User: How can a nanobody grip a site where greasy and aromatic side chains on strands lie among lysines and glutamates? It has to cover the nonpolar surface while leaving charges and backbone groups with partners or water. The target is a DUF4176 domain-containing protein from Bacillota.

Target sequence: MDKYLPIGSVVLLKNGTKRVMIYGRKQIHIETGKEWDYLACLYPEGNINEEFMYLFNHDQIDKVYYLGYRDDEEVKFVEENLK

Starting nanobody: QVQLQESGGGLVQPGSSLRLSCAASGFTFGFHEMHWVRQAPGKGPEWVSIIDPNSSFINYATSVKGRFSISRDNPSKTLYLQMNSLRPEDSAVYYCARDYYDEGLGGFRVTGFEYRGQGTQVTVSS

Modelled complex:
């Protein structure tokens, strides 16, 4: 799958055993200014707090368990704002 | 196991330069983002700089931009901080730090550093 995966996608990262759910894309880490492809929370727990928020890039994804909802609105958003 | 050892600090006059080194061992150095963090007496930690594994992303705190330069040598597992035009407000203990890799998840946490060394003192005074 090419980036960006839709919001709500559930994935497993390389070398990991815990799944995460994507809820942010093209995110800038505010302290360091570094841009990341994805922001995710733990699956199935969801957004617990700041300690369980994860940043990663597309090439770190090992498997997609669920592809989030994608319609014309999402496709247009990605084309206009993320690419 | 994971060890970080900072060196190169000292007592210098304003306007001087210093080069800090951080020797790393016990982990795959070239896999991790590396950071410099400093802490002055009575203050909380202040993030200073970041460098990516392949040196493709580098950034600095606004207070040091244009004066400090971060670099790394992955074969020798060493992180550097070149500090130029030092000011009294740069006086602090300087730590190198590794990003927080969550092994169970295979990914990096947004917040926190997993390891840091014991630090090296930099004192800038006339």
């Amino acid at each position: 799958m090419d980036k960006y995966l839709p919001i709500g996608s559930v994935v497993l990262l390389k070398n990991g055993t815990k799944r995460v759910m994507i809820y942010g894309r093209k995110q800038i880490h505010i302290e360091t200014g570094k841009e990341w492809d994805y922001l995710a929370c733990l699956y199935p727990e969801g957004n617990i707090n700041e300690e369980f928020m994860y940043l990663f890039n597309h090439d770190q994804i090992d498997k997609v368990y669920y592809l989030g909802y994608r319609d014309d609105e999402e496709v247009k958003f990605v084309e206009e704002n993320l690419k | 196991q994971v060890q970080l050892q900072e060196s190169g600090g000292g007592l210098v006059q304003p306007g001087s330069s210093l080069r800090l080194s951080c020797a790393a061992s016990g982990f795959t150095f070239g896999f991790h983002e590396m950071h410099w963090v400093r802490q002055a007496p009575g203050k909380g930690p202040e993030w200073v700089s970041i460098i990516d594994p392949n040196s493709s992303f580098i950034n600095y705190a606004t207070s040091v931009k244009g004066r400090f330069s971060i670099s790394r040598d992955n074969p020798s597992k060493t992180l550097y901080l070149q500090m130029n035009s030092l000011r009294p407000e740069d006086s602090a203990v300087y730590y190198c730090a590794r990003d927080y890799y969550d092994e169970g998840l295979g990914g990096f946490r947004v917040t926190g550093f997993e390891y840091r060394g014991q630090g090296t003192q930099v004192t800038v005074s006339s």

Expert: A ranked series of variants lets us weigh those demands. All structures and outcomes here are computed, not measured, with each effect coming from a comparison of modelled interfaces. Each trial mutates the template, meaning the best design so far, and is judged against it. Numbering runs sequentially along each chain rather than following an antibody scheme.

User: In the binder's CDR3, R109 rests against target Y54. What does R109F do?

Expert: It is predicted to impair binding. The variant has no reliably modelled pose, so its contacts are unknown, but phenylalanine may be a poor substitute for a flexible cation near target E51.

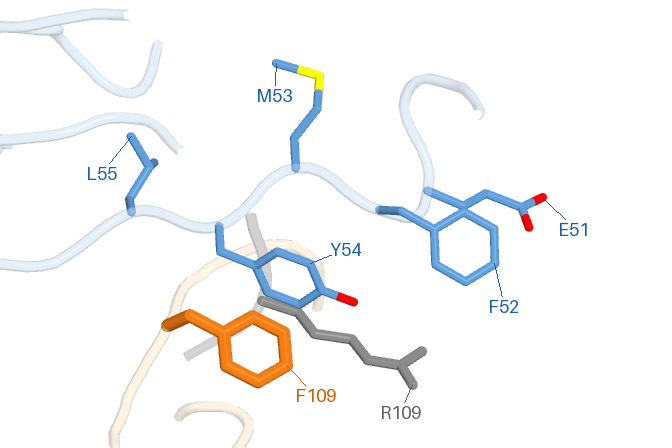
R109F near target E51, F52 and Y54, with the old side chain gray, the new one orange and target residues blue. The close-ups each come from a single predicted structure, whose polar contacts are dashed; the text follows the consensus of the predictions, so the two can differ.

User: What about Y101H/G106Q? Binder Y101 grazes target K14 and N15, while G106 skims target L13 through G16 and Q60.

Expert: The pair is predicted to weaken binding. The binder's placement becomes uncertain, and neither mutation can be blamed separately.

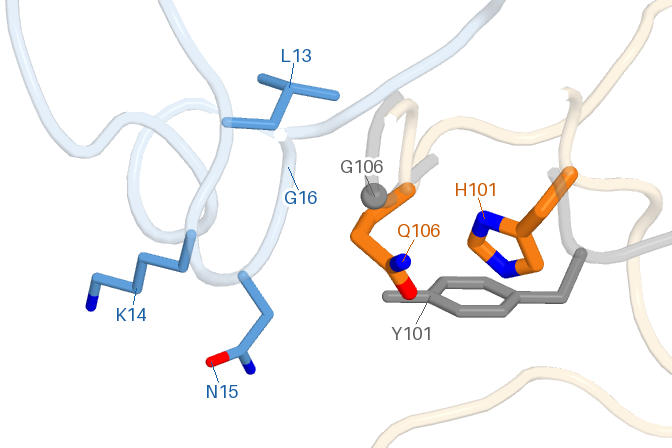
Y101H/G106Q beside target L13, K14, N15 and G16.

User: And G106K alone, at that same lightly touching glycine?

Expert: Predicted binding is about the same, so the template stands. The lysine lies against target N15 and G16, while binder D102 loses its hydrogen bond to target Y54. The gain and loss may cancel.

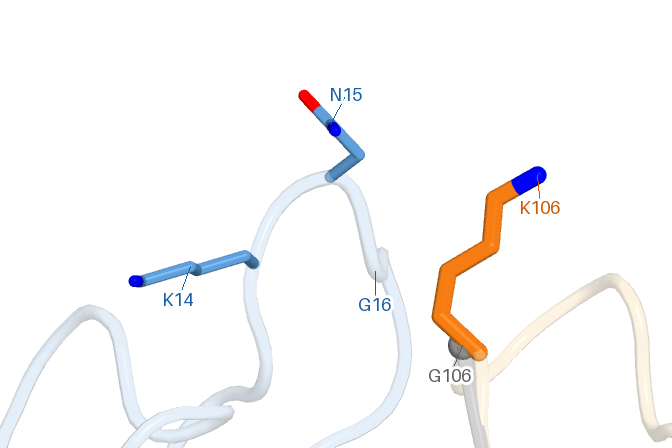
G106K with target K14, N15 and G16.

User: Binder G104 hydrogen-bonds through its backbone to target T17 and K18. How does G104N fare?

Expert: It leaves predicted binding essentially unchanged and is not kept. Asparagine makes the same hydrogen bonds, plausibly because they need only the main chain.

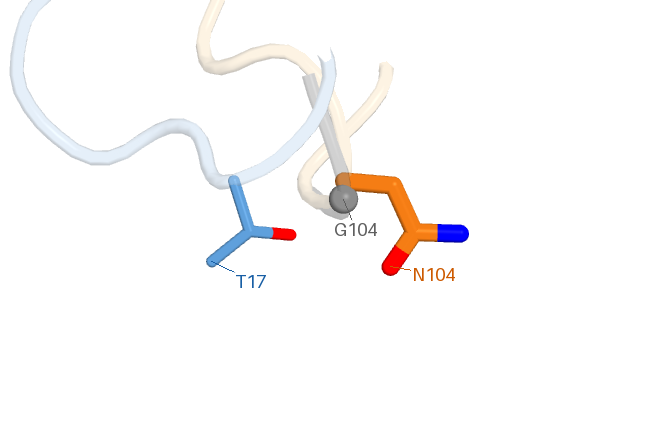
G104N next to target T17.

User: Binder V110 touches target M53, Y54 and L55, and its backbone bonds to target H29 and M53. What happens with V110A?

Expert: This mutation is predicted to improve binding and enters the template. Alanine keeps both hydrogen bonds and the M53 and L55 contacts, giving up Y54. A smaller side chain may let the backbones pair more comfortably.

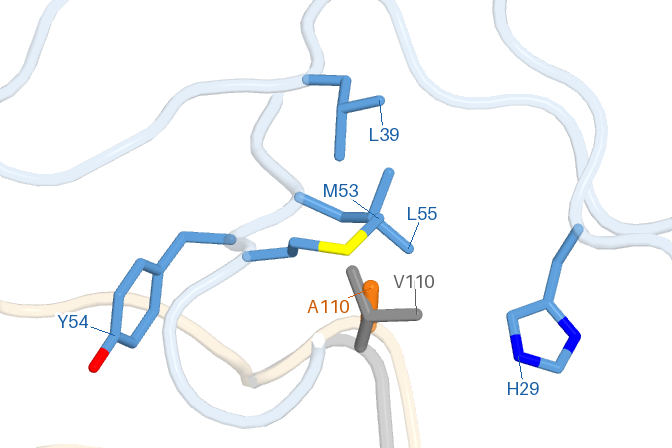
V110A among target H29, M53, Y54 and L55.

User: In CDR2, F57 lies against target G33 and K34. What is the effect of F57Q?

Expert: It is predicted to weaken binding greatly, and no dependable pose emerges. A flat ring probably covers the glycine and the lysine's hydrocarbon stem better than a flexible amide can.

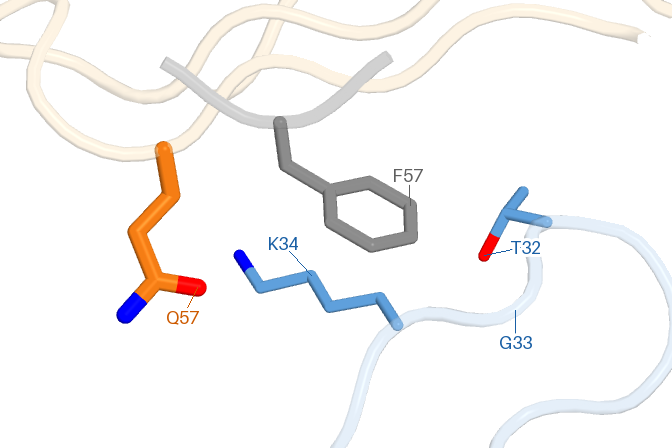
F57Q beside target T32, G33 and K34.

User: Binder L105 contacts target V20 and Y54 in the current template. What about L105V?

Expert: Valine is predicted to strengthen binding greatly and is carried forward. It retains both contacts and adds target K18, suggesting that a shorter, branched group fits this nonpolar patch more snugly.

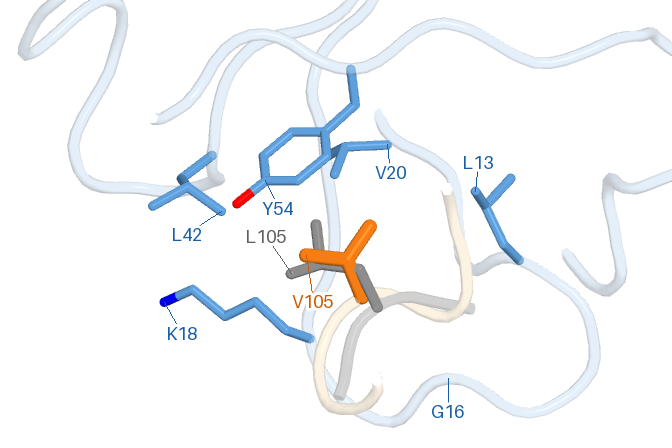
L105V amid target K18, V20, L42 and Y54.

User: Binder E33, in CDR1, forms a salt bridge with target K34 and touches both it and target W36. Binder F57 also meets that lysine. How does E33D/F57R compare?

Expert: Together they are predicted to impair binding severely. D33 keeps only the salt bridge, and R57 still touches target K34. Placing arginine beside lysine may be repulsive, though this trial cannot separate that from the lost packing.

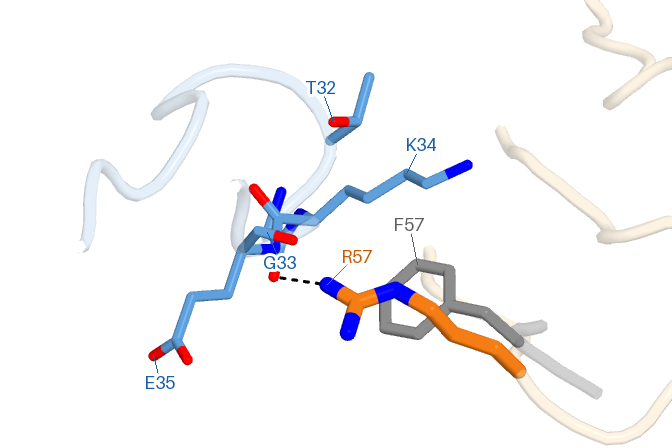
F57R near target T32, G33, K34 and E35.

User: Binder Y101 now just brushes target N15. What does Y101R do?

Expert: Weaker binding is predicted, so tyrosine stays. The arginine finds no lasting partner. Elsewhere, binder F108 gains contact with target W36, while binder R109 loses target E51 and F52, so the cost may come from a shift in the loop.

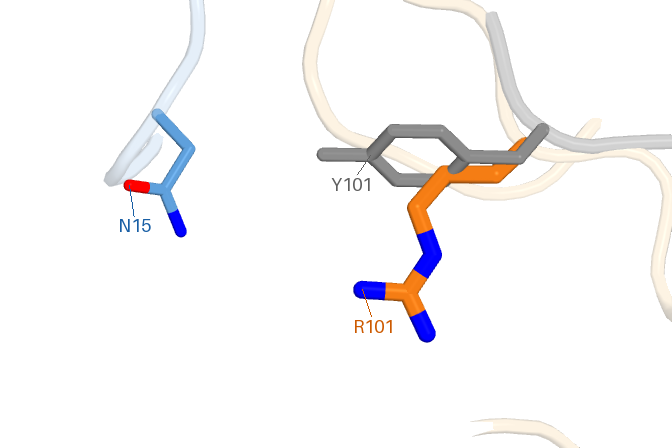
Y101R alongside target N15.

User: Consider E33D/T111H. Binder E33 still meets target K34 and W36, and T111 hydrogen-bonds to the backbone of target E50.

Expert: This combination is predicted to improve binding, and both mutations join the template. D33 keeps its salt bridge and packing with target K34 but leaves W36, while H111 leans on target E50 in place of the hydrogen bond. Binder F57 regains target G33, and binder R109 loses its packing against target E51. Neither mutation earns sole credit, but tolerance of D33 here points to F57R as the likelier problem in the earlier pair.

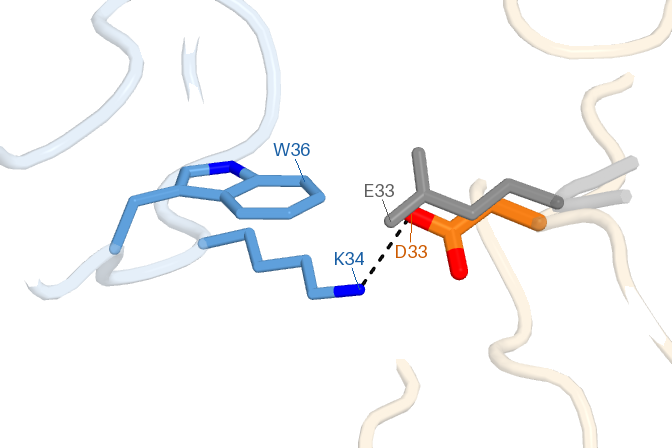
E33D with target K34 and W36.

User: Binder R109 now bonds to the backbone of target E51 and touches target F52 and Y54. What follows from R109W?

Expert: Binding is predicted to weaken sharply. Tryptophan touches all three residues but loses the hydrogen bond. Added contacts, from binder F108 to target W36 and binder F113 to target E31 and T32, do not compensate. As with phenylalanine, an aromatic ring seems unable to replace arginine's polar, charged tip.

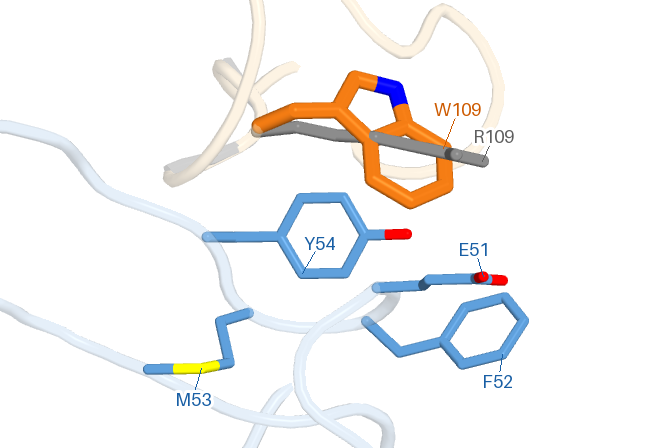
R109W against target E51, F52, M53 and Y54.

User: Binder D99 has no persistent contact with the target. Does D99P matter?

Expert: The prediction is effectively neutral, and the template keeps aspartate. Proline makes no stable contact either, and the loop apparently tolerates its rigidity.

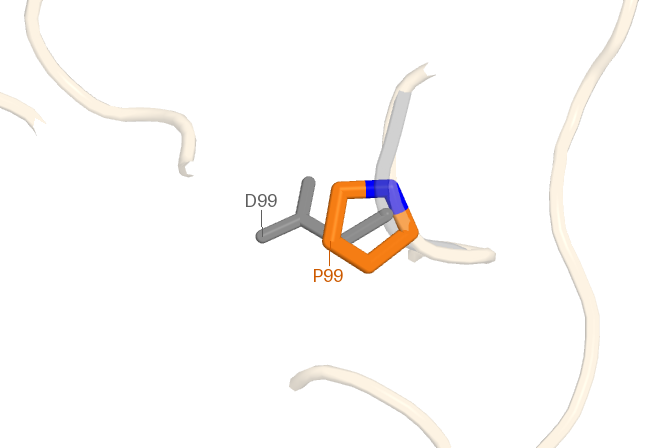
D99P, with no target residue near enough to be drawn.

User: What about V105W/H111G? Binder V105 sits against target K18, V20 and Y54, and H111 against target E50.

Expert: The pair is predicted to impair binding heavily. W105 keeps target K18 and Y54 but trades V20 for L42 and F52. G111 loses target E50 and takes over the backbone bond to target H29 from binder A110. Binder F108 and F113 pick up target W36 and E31, respectively. Tryptophan's bulk could displace the loop, or glycine could loosen it.

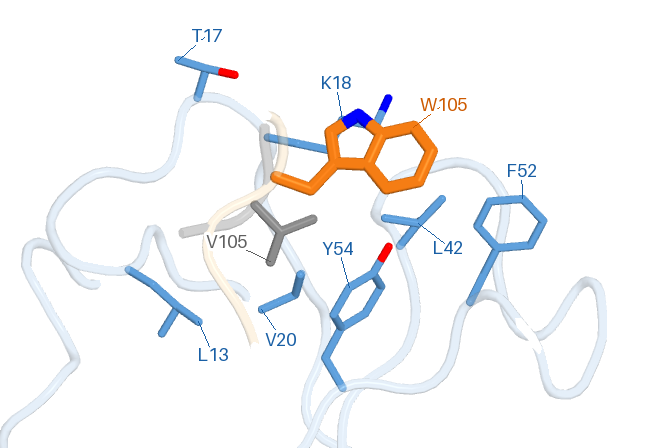
V105W among target K18, V20, L42, F52 and Y54.

User: In CDR2, I50 touches target T32. How does I50M do?

Expert: No appreciable change in binding is predicted, so isoleucine remains. Methionine reaches target K34 as well as T32, but its greater flexibility may offset the extra contact.

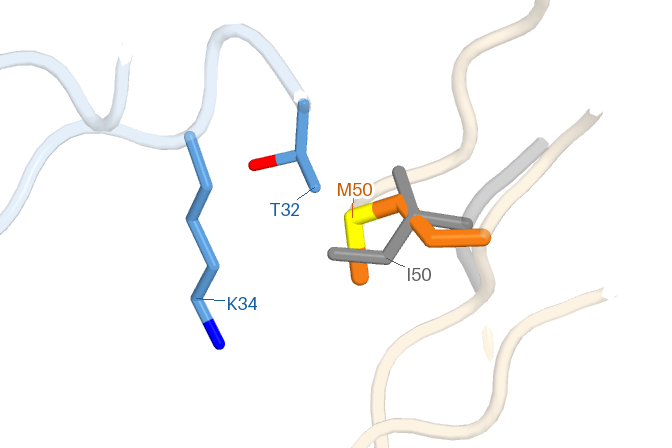
I50M beside target T32 and K34.

User: Binder Y100 lacks a steady partner on the target. What does Y100R bring?

Expert: It is predicted to strengthen binding and becomes part of the template. Binder R100 and R109 both form salt bridges with target E51, although R109 loses target F52. Binder F108 gains target W36, and binder F113 gains target E31. Charge pairing is the likely benefit, since those two aromatic contacts also appear in variants that fare poorly.

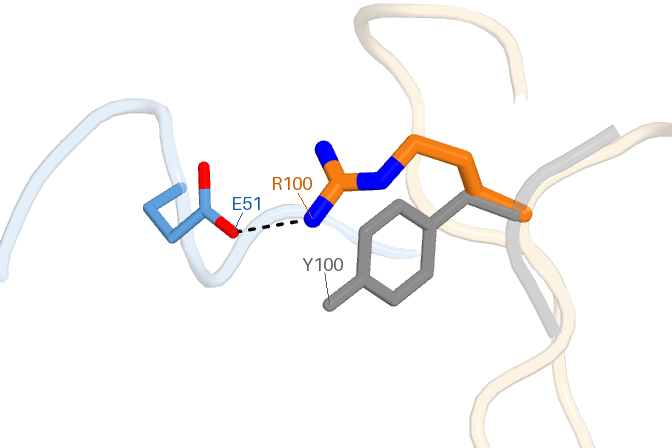
Y100R near target E51.

User: And V105W/G107F? Binder V105 now contacts target K18 and Y54, while G107 only grazes target L13, Y54 and L55.

Expert: These mutations are predicted to weaken binding substantially and are dropped. W105 meets target K18 and L42, and F107 spreads across target L13, K18, V20, L42 and Y54. Binder D102 loses its hydrogen bond and packing with target Y54, and binder G104 swaps its bond to the backbone of target T17 for another with that residue. Two large rings probably crowd the loop, though their separate effects are unknown.

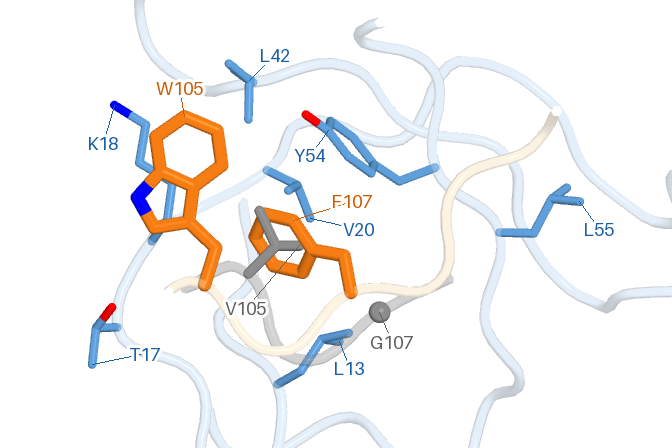
V105W/G107F amid target L13, K18, V20, L42 and Y54.

User: Which design ranks highest overall?

Expert: The one carrying E33D/Y100R/L105V/V110A/T111H, which is predicted to bind far better than the start and has a confidently modelled interface.

Its sequence: QVQLQESGGGLVQPGSSLRLSCAASGFTFGFHDMHWVRQAPGKGPEWVSIIDPNSSFINYATSVKGRFSISRDNPSKTLYLQMNSLRPEDSAVYYCARDRYDEGVGGFRAHGFEYRGQGTQVTVSS

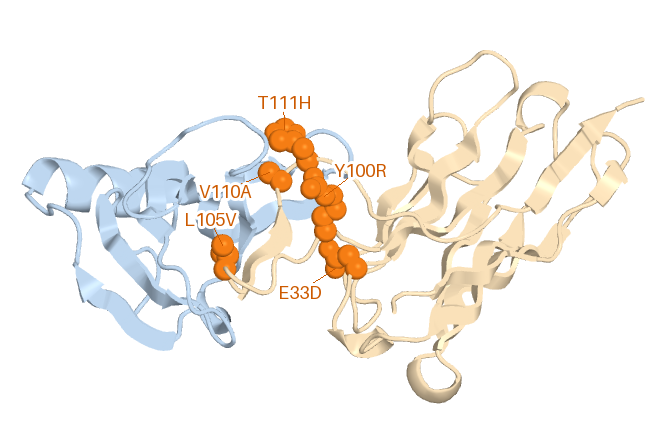
The whole final complex, with the target pale blue, the binder pale orange and side chains that differ from the start as orange spheres.

User: So what does this target want from a binder?

Expert: The predictions favor a CDR3 anchored by backbone hydrogen bonds, from G104 to target T17 and K18, F108 to target L55, and A110 to target H29 and M53. Compact nonpolar side chains suit this arrangement, with valine at binder position 105 and alanine at 110, while binder D102 bonds to target Y54. Arginines at binder positions 100 and 109 complement target E51.

Around target K34, the predictions favor an acid at binder position 33 and phenylalanine at 57, with binder W47, I50 and N59 holding the neighboring target T32. Binder D33 and H111 are supported only as a pair.

They disfavor aromatics at binder position 109, glutamine and probably arginine at 57, arginine at 101, and combinations that put tryptophan at 105. Extra contacts alone are a poor guide, and the modelled interface does best with matched charges and side chains that leave its backbone pairing intact.